# Fitting an Antibody to an Acidic Face of PqqD

How can a binder cover a surface where carboxylates sit beside greasy side chains? Burying hydrophobic groups is favorable, but pulling water away from a charge is costly unless a polar partner takes its place. Coenzyme PQQ synthesis protein D (PqqD) from Lachnospiraceae poses this problem to an antibody Fv. All structures and outcomes here are computed predictions, plausible but not verified by measurement.

Target sequence: MLVKRIRLKPGYVLLEMGGEFNIFSEADKMNGSLVCMPSINELGIALWALMEKGVDCEGLIRYTMERNGIDEEEAELDVGEFLAKLIHAGIVDCDK

Starting Fv: VH: QVQLQESGPGLVAPSQSLSITCTVSGFSLTIYGVNWVRQPPGKGLEWLGMINSSGRTYYNSALKSRLSISKDNSKSQVFLKMNSLHTDDTARYYCARRELLVLDYWGQGTTLTVSS VL: DIVLTQSPASLSASVGETVTITCRASGNLEGILAWYQQKQGKSPQLLVYYAKVLADGVPSRFSGSGSGTQYSLKINSLQPEDFGSYYCQHAEGYISTFGGGTKLEIK

Co-folded model of the target and the binder:
């Protein structure tokens, strides 16, 4: 498995502003600066909450399967796209 | 241990059809999709298509009219068929497993030569 | 359909040099980019995924970077075993696209 362990980096929060959910650095929040991160959909909100609880990639995939009524590969695709964006943005760490 | 192995005819005449088999072990075709990629001699990689875990197929739009991918989950086999062969179809043909958004395991490839 | 353009198409370098190869996309990849190494006569092998995460067993002299439409693979302190071809790859769902490749030769 390519992604064995994932962790949200400390200092990032998910906040609702204007009816949309966005990810903010706590430093940006304190300074009043908005860091424009990719918008996050309802699945992403749920996956974020699970990552805050320490759920691993396999757990995110199983959750997505159940939530969306899709098979493992389709769920893996959705979770993979979500993780790719957050890892690329430096918000999530990926262990080997 | 994850393994993929391609087998095919080696030499085929123009206008005939190609059939290549990918035999997999160490994972289930009901969980992972398999991709086909070819490489002409001295040239780059060209994605041909894939079959996902549920049996749905996706193809390179430029080649779609000539390609057909199928599988037999119980035999752990994926099949690539290509019709109306030209000499330009001479290449090494690989099958590879998809995980997440990448191709993590590749077969050794099998060479197809299209020649009179 | 996303088109990936690699540059240079080929380059020669000496052992110990640092080289950088690039992959330019026709649209925003959002970090969904992988790099593969193919040694002469061998199958491709995954080097980097998610633009910057090294695959298992890949030496730390390899690094991936970039964002949006421009991505790079850097090889520090080039070793004899690094010669070969390098390909970038992007996926849109189940559909994959490869760059044209970069051939790295010993000078």
């Amino acid at each position: 498995m390519l992604v064995k362990r994932i962790r949200l980096k400390p200092g990032y929060v998910l906040l609702e502003m204007g009816g949309e959910f966005n990810i903010f650095s706590e430093a940006d929040k304190m300074n009043g600066s908005l860091v424009c991160m990719p918008s996050i959909n309802e699945l992403g909100i749920a996956l974020w909450a699970l990552m805050e609880k320490g759920v691993d990639c396999e757990g995110l995939i199983r959750y997505t399967m159940e939530r969306n009524g899709i098979d493992e590969e389709e769920a893996e695709l959705d979770v993979g796209e979500f993780l790719a964006k957050l890892i690329h943005a430096g918000i999530v760490d990926c262990d080997k | 241990q994850v393994q993929l192995q391609e087998s095919g005819p080696g030499l085929v005449a123009p206008s005939q059809s190609l059939s290549i088999t990918c035999t997999v072990s160490g994972f289930s075709l009901t969980i992972y999709g398999v991709n086909w990629v070819r490489q002409p001699p001295g040239k780059g990689l060209e994605w041909l298509g894939m079959i996902n875990s549920s049996g749905r197929t996706y193809y390179n739009s430029a080649l779609k009219s000539r390609l057909s991918i199928s599988k037999d989950n119980s035999k752990s086999q994926v099949f690539l068929k290509m019709n109306s062969l030209h000499t330009d179809d001479t290449a090494r043909y690989y099958c590879a497993r998809r995980e997440l958004l990448v191709l993590d395991y590749w077969g050794q490839g099998t060479t197809l030569t299209v020649s009179s | 359909d996303i088109v990936l353009t690699q540059s240079p198409a080929s380059l020669s370098a000496s052992v110990g040099e640092t080289v950088t190869i690039t992959c330019r996309a026709s649209g925003n990849l959002e970090g969904i980019l992988a790099w593969y190494q193919q040694k002469q006569g061998k199958s491709p092998q995954l080097l980097v995924y998610y633009a910057k995460v090294l695959a298992d067993g890949v030496p730390s002299r390899f690094s991936g970077s970039g964002s949006g439409t421009q991505y790079s693979l850097k090889i520090n302190s080039l070793q004899p075993e690094d010669f070969g071809s390098y390909y970038c790859q992007h996926a849109e769902g189940y559909i994959s696209t490869f760059g044209g490749g970069t051939k790295l030769e010993i000078k």

HC and LC mark the binder's heavy and light chains, and residues without a chain label are the target's. Numbering is sequential along each chain. Each design adds swaps to the template, the best design so far.

## The acidic helix and its surroundings

Does HC Gly33His hurt predicted binding? Yes, it hurts badly. In the template, this CDR-H1 glycine hydrogen-bonds to Glu73 through its backbone, whereas the variant cannot be placed reliably on the target. So close an approach may leave no room for a ring.

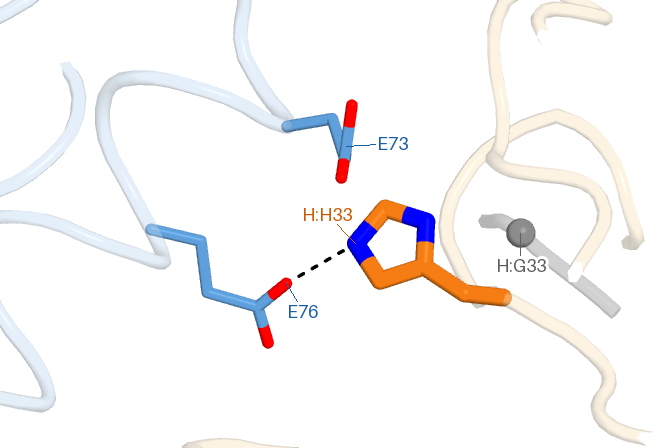
HC Gly33His beside Glu73 and Glu76, with the old residue gray, the new one orange and target residues blue. These views use one predicted model apiece and draw its polar contacts as dashes; the text counts only contacts that most of the models share.

Is HC Tyr32Asn/Arg98Tyr/Val102Met with LC Gly31Tyr worse at binding than the template? Yes, it is predicted to be far worse. HC Arg98 forms salt bridges with Glu73 and Glu76, while the other replaced residues only graze the target. No dependable complex emerges to show which swap is responsible.

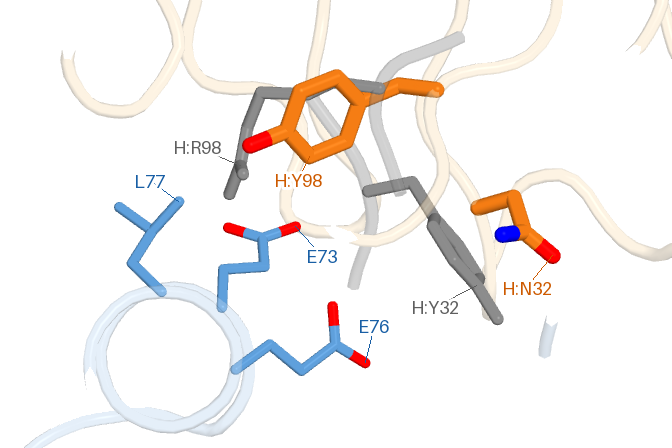
HC Tyr32Asn/Arg98Tyr with Glu73, Glu76 and Leu77.

Is HC Ser53Thr with LC Glu30Thr/Ala51Asn/Gly93Gln affinity-enhancing, affinity-reducing or neutral? Strongly affinity-reducing, as modelled. HC Ser53 hydrogen-bonds to Asp71 and Glu73, and LC Glu30 pairs with Lys85. Disturbing these polar contacts may contribute, but the variant's placement is too uncertain to tell.

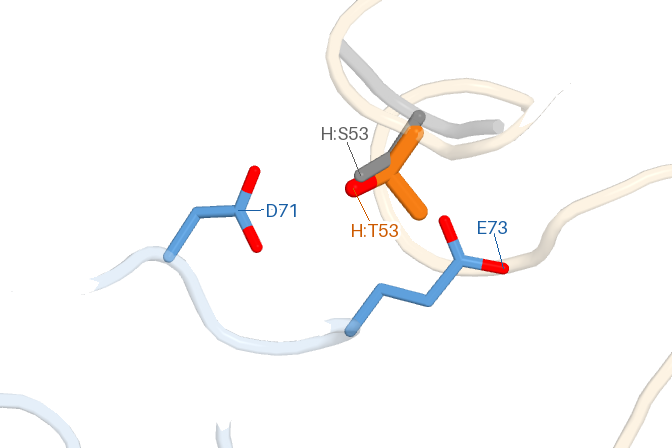
HC Ser53Thr, laid onto the template's pose, near Asp71 and Glu73.

Would you rate LC Gly93Arg positive, negative or null for predicted affinity? Positive, most likely. Glycine in this CDR-L3 position hardly reaches Leu77 and Glu81. Arginine lies against Leu77 and forms salt bridges with Glu74, Asp78 and Glu81. Its hydrocarbon stem and charged tip seem well suited to a leucine ringed by acids. This design becomes the template.

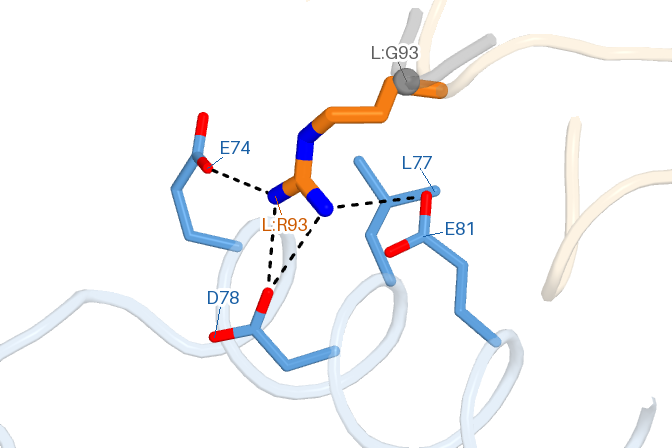
LC Gly93Arg with Glu74, Leu77, Asp78 and Glu81.

True or false: would HC Arg98Leu cost the binder some binding? False; predicted binding is retained. The salt bridges to Glu73 and Glu76 disappear, but HC Leu101 gains contact with Leu77 and HC Val102 with Leu2. That packing may compensate, or the bridges may be worth little. The template stays unchanged.

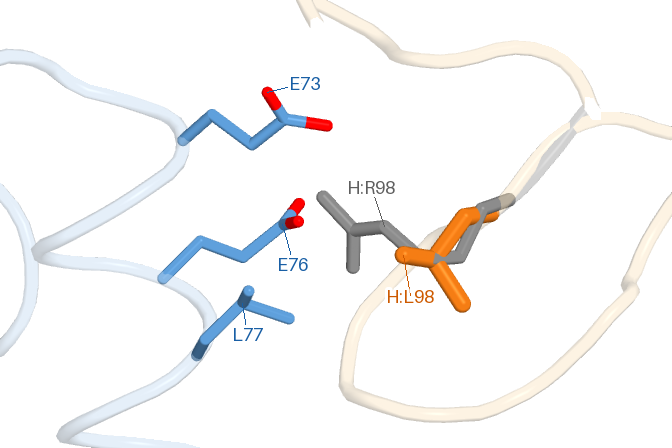
HC Arg98Leu beside Glu73, Glu76 and Leu77.

## The far end of the helix

Does HC Arg98Ile with LC Glu30Tyr/Gly31Asn weaken binding? Yes, a large loss is predicted, with no reliable bound arrangement. The swaps remove charged partners of Glu73, Glu76 and Lys85. Since leucine is tolerated at HC 98, losing that arginine alone is an unlikely explanation; isoleucine's branching or the LC swaps could matter.

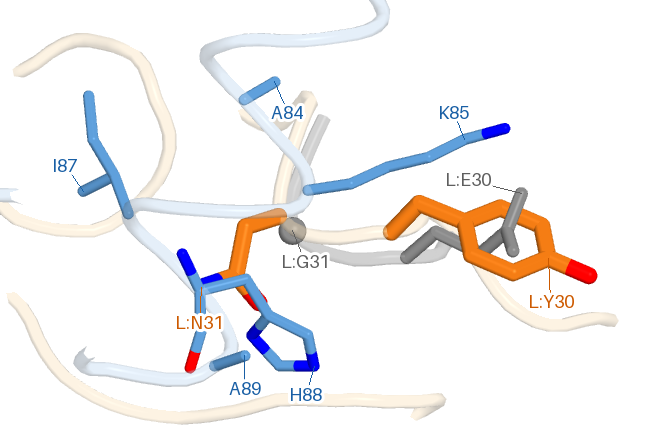
LC Glu30Tyr/Gly31Asn, laid onto the template's pose, near Ala84, Lys85 and His88.

Does HC Tyr32Trp with LC Tyr50Val/Tyr94Phe hurt binding? Yes, severely in the model. LC Val50 still meets Ala84 and Ile87 but trades Leu83 for His88. LC Phe94, lacking a hydroxyl, loses the hydrogen bond to Glu74. HC Trp32 only brushes Glu73, as tyrosine does, while HC Arg98 loses its salt bridges. These effects cannot be separated.

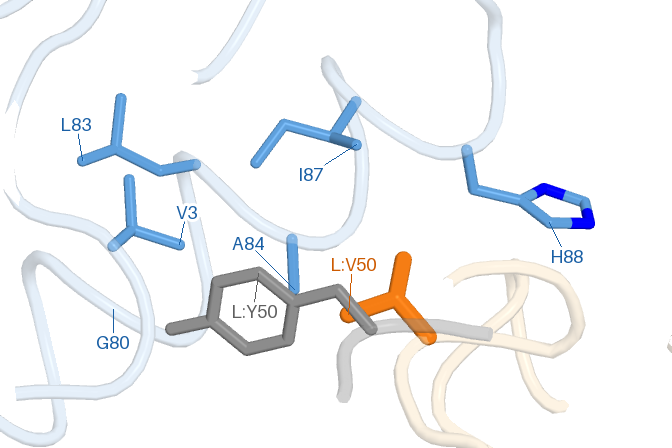
LC Tyr50Val with Leu83, Ala84, Ile87 and His88.

Is HC Asn52Tyr/Glu99Ser/Leu100Asp with LC Tyr50Glu worse at binding than the template? Yes, far worse by prediction, and its position is unresolved. In the template, HC Glu99 and HC Leu100 cover the target's N-terminus, and LC Tyr50 rests on Leu83, Ala84 and Ile87. Putting carboxylates into greasy contacts on an acidic target is plausibly costly.

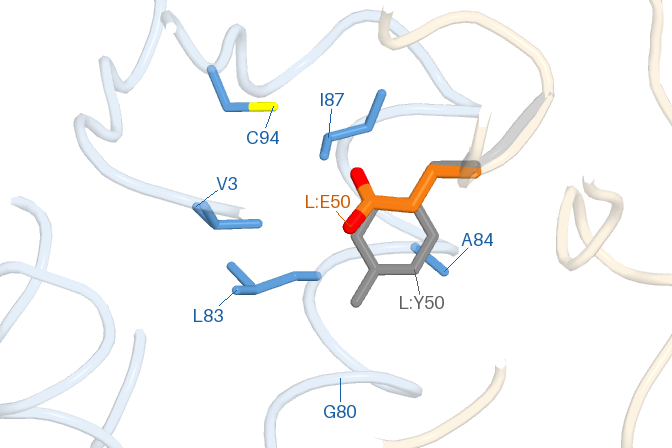
LC Tyr50Glu, laid onto the template's pose, near Leu83, Ala84 and Ile87.

## Around Glu73 and Leu77

How would you classify HC Arg98Ser/Asp104Ala with LC Arg93Gly: affinity-enhancing, affinity-reducing or neutral? Affinity-enhancing, the model predicts. Both arginines' salt bridges vanish, as does the hydrogen bond from LC Tyr94 to Glu74. However, HC Tyr32 now settles against Glu72 and Glu73 and hydrogen-bonds to Glu76, while HC Ala104 keeps contact with Leu2 without a negative charge. Since LC Arg93 helps on its own, the HC swaps probably outweigh its removal. All three swaps carry forward.

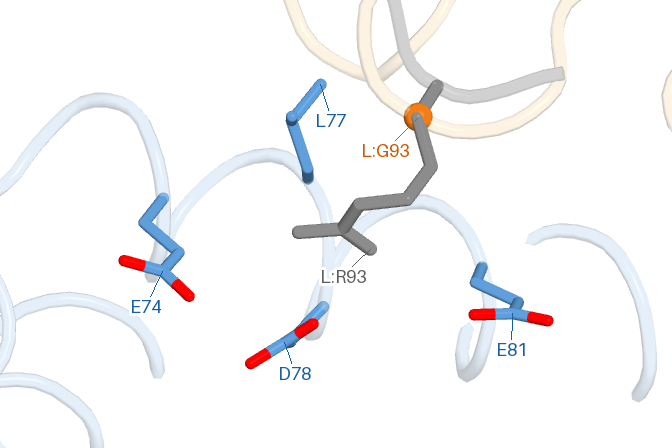
LC Arg93Gly with Glu74, Leu77, Asp78 and Glu81.

Is HC Ser53Phe with LC Glu30Ile/Tyr94Trp positive, negative or null for computed affinity? Null, most likely. HC Phe53 exchanges side-chain hydrogen bonds for packing along Asp71, Glu73 and Glu74, keeping its backbone bond to Glu73. LC Ile30 touches Lys85 without a salt bridge, and LC Trp94 adds contact with Glu74. Gains and losses may cancel, and the template stands.

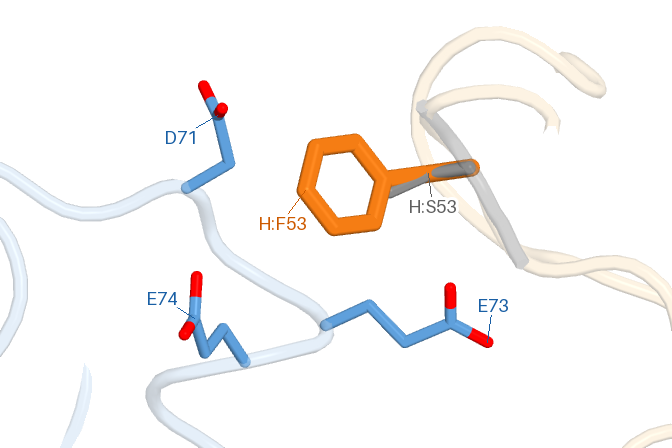
HC Ser53Phe beside Asp71, Glu73 and Glu74.

## Between the helix and the target's termini

True or false: would HC Leu100Tyr cost the binder some binding? True, a loss is predicted. This CDR-H3 leucine nestles among Val3, Cys57, Glu76 and Gly80. Tyrosine keeps the backbone bond to Glu76 and reaches Ile61, but gives up Cys57 and Gly80. The long, flat side chain apparently fits this hollow less well.

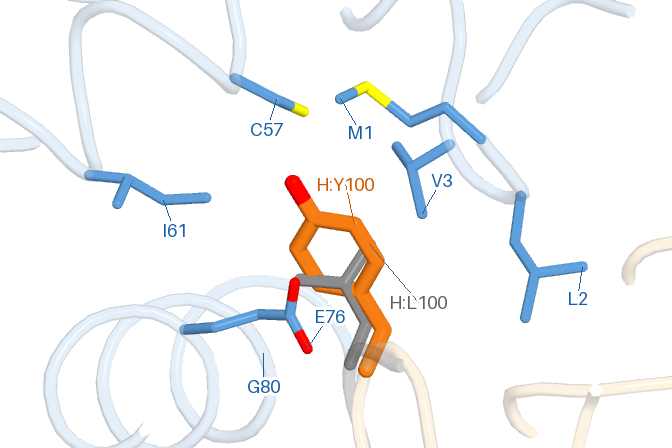
HC Leu100Tyr with Val3, Cys57, Ile61, Glu76 and Gly80.

Does HC Ile31Leu/Glu99Leu with LC Tyr50Glu/Tyr94His weaken predicted binding? Yes, greatly. The replaced residues span the site, from Leu2 through Glu72 and Leu77 to Ile87, and the variant yields no trustworthy complex. A carboxylate at hydrophobic LC 50 is again a suspect, as is losing HC Glu99.

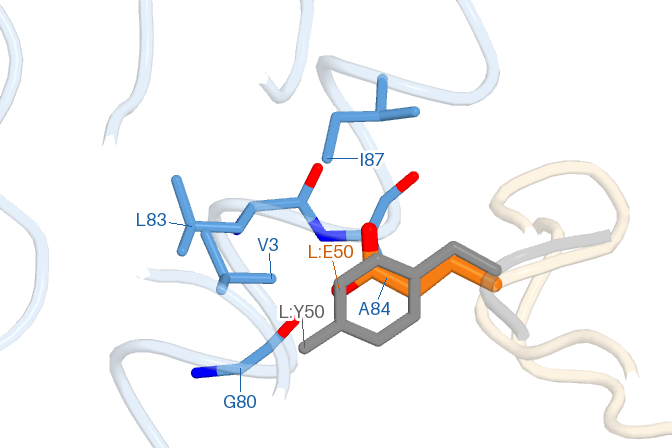
LC Tyr50Glu, laid onto the template's pose, with Val3, Gly80, Leu83, Ala84 and Ile87.

Is HC Asn52Ser with LC Gly93Trp/Tyr94Lys worse at binding than the template? Yes, it is expected to be worse. LC Lys94 gains salt bridges to Glu73 and Glu74, and LC Trp93 covers Glu74 and Leu77. Yet HC Tyr32 and HC Ser53 lose packing against Glu73, and LC Ile32 against Glu81. The new contacts may come at the expense of the surrounding fit.

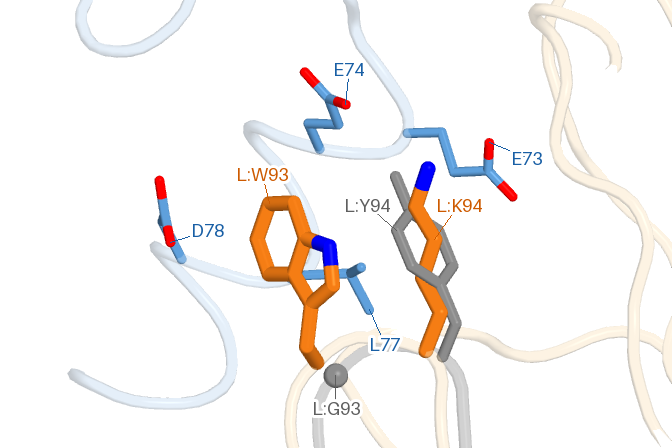
LC Gly93Trp/Tyr94Lys with Glu73, Glu74, Leu77 and Asp78.

Is HC Glu99Leu with LC Glu30Lys/Tyr49Phe/Tyr50Met affinity-enhancing, affinity-reducing or neutral? Sharply affinity-reducing, as computed. HC Leu99 and LC Phe49 both lose hydrogen bonds to the Leu2 backbone. LC Lys30 cannot pair with Lys85, and LC Met50 trades Leu83 for Gly80. A looser hold on the N-terminus probably contributes.

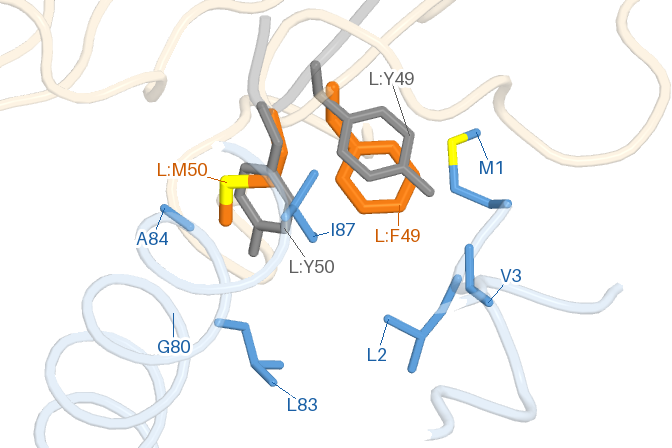
LC Tyr49Phe/Tyr50Met with Leu2, Val3, Gly80, Leu83 and Ile87.

Would you rate HC Tyr32Arg/Ala104Tyr with LC Ala55Glu/Gly93Arg positive, negative or null for predicted affinity? Positive, most likely. HC Arg32 replaces hydrogen bonds to Glu72 and Glu76 with salt bridges, and LC Arg93 again engages Glu74, Asp78 and Glu81. HC Tyr104 covers Met1 as well as Leu2 and hydrogen-bonds to Lys96, which also pairs with LC Glu55. Together these gains seem to outweigh the lost LC Glu30 salt bridge and LC Tyr49 hydrogen bond. All four swaps are kept.

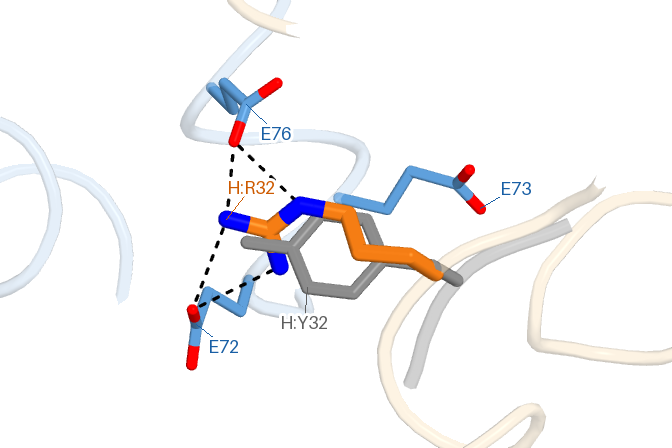
HC Tyr32Arg beside Glu72, Glu73 and Glu76.

## The whole interface

That last design is the best overall and is predicted to bind far better than the starting Fv. It differs by HC Tyr32Arg/Arg98Ser/Asp104Tyr and LC Ala55Glu/Gly93Arg.

Final Fv: VH: QVQLQESGPGLVAPSQSLSITCTVSGFSLTIRGVNWVRQPPGKGLEWLGMINSSGRTYYNSALKSRLSISKDNSKSQVFLKMNSLHTDDTARYYCARSELLVLYYWGQGTTLTVSS VL: DIVLTQSPASLSASVGETVTITCRASGNLEGILAWYQQKQGKSPQLLVYYAKVLEDGVPSRFSGSGSGTQYSLKINSLQPEDFGSYYCQHAERYISTFGGGTKLEIK

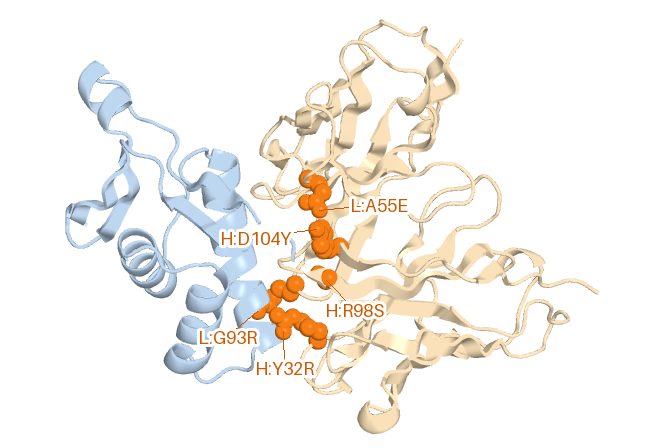
The final complex, with the target pale blue, the binder pale orange and side chains that differ from the start as orange spheres.

The predictions favor well-placed positive charge along the acidic helix. Arginine at LC 93 helps by itself, and arginine at HC 32 belongs to an improved combination, whereas HC 98 can do without it.

They also favor leucine over tyrosine at HC 100 and glycine over histidine at HC 33. On weaker evidence, drawn from combined swaps, they favor tyrosine at LC 50 against Leu83, Ala84 and Ile87, a large aromatic at LC 94, glutamate at HC 99 for the Leu2 backbone, and HC Tyr104 with LC Glu55 beside Lys96.

The modelled results argue against crowding HC 33, putting carboxylates into the hydrophobic contacts at HC 100 and LC 50, and adding salt bridges at the cost of neighboring packing.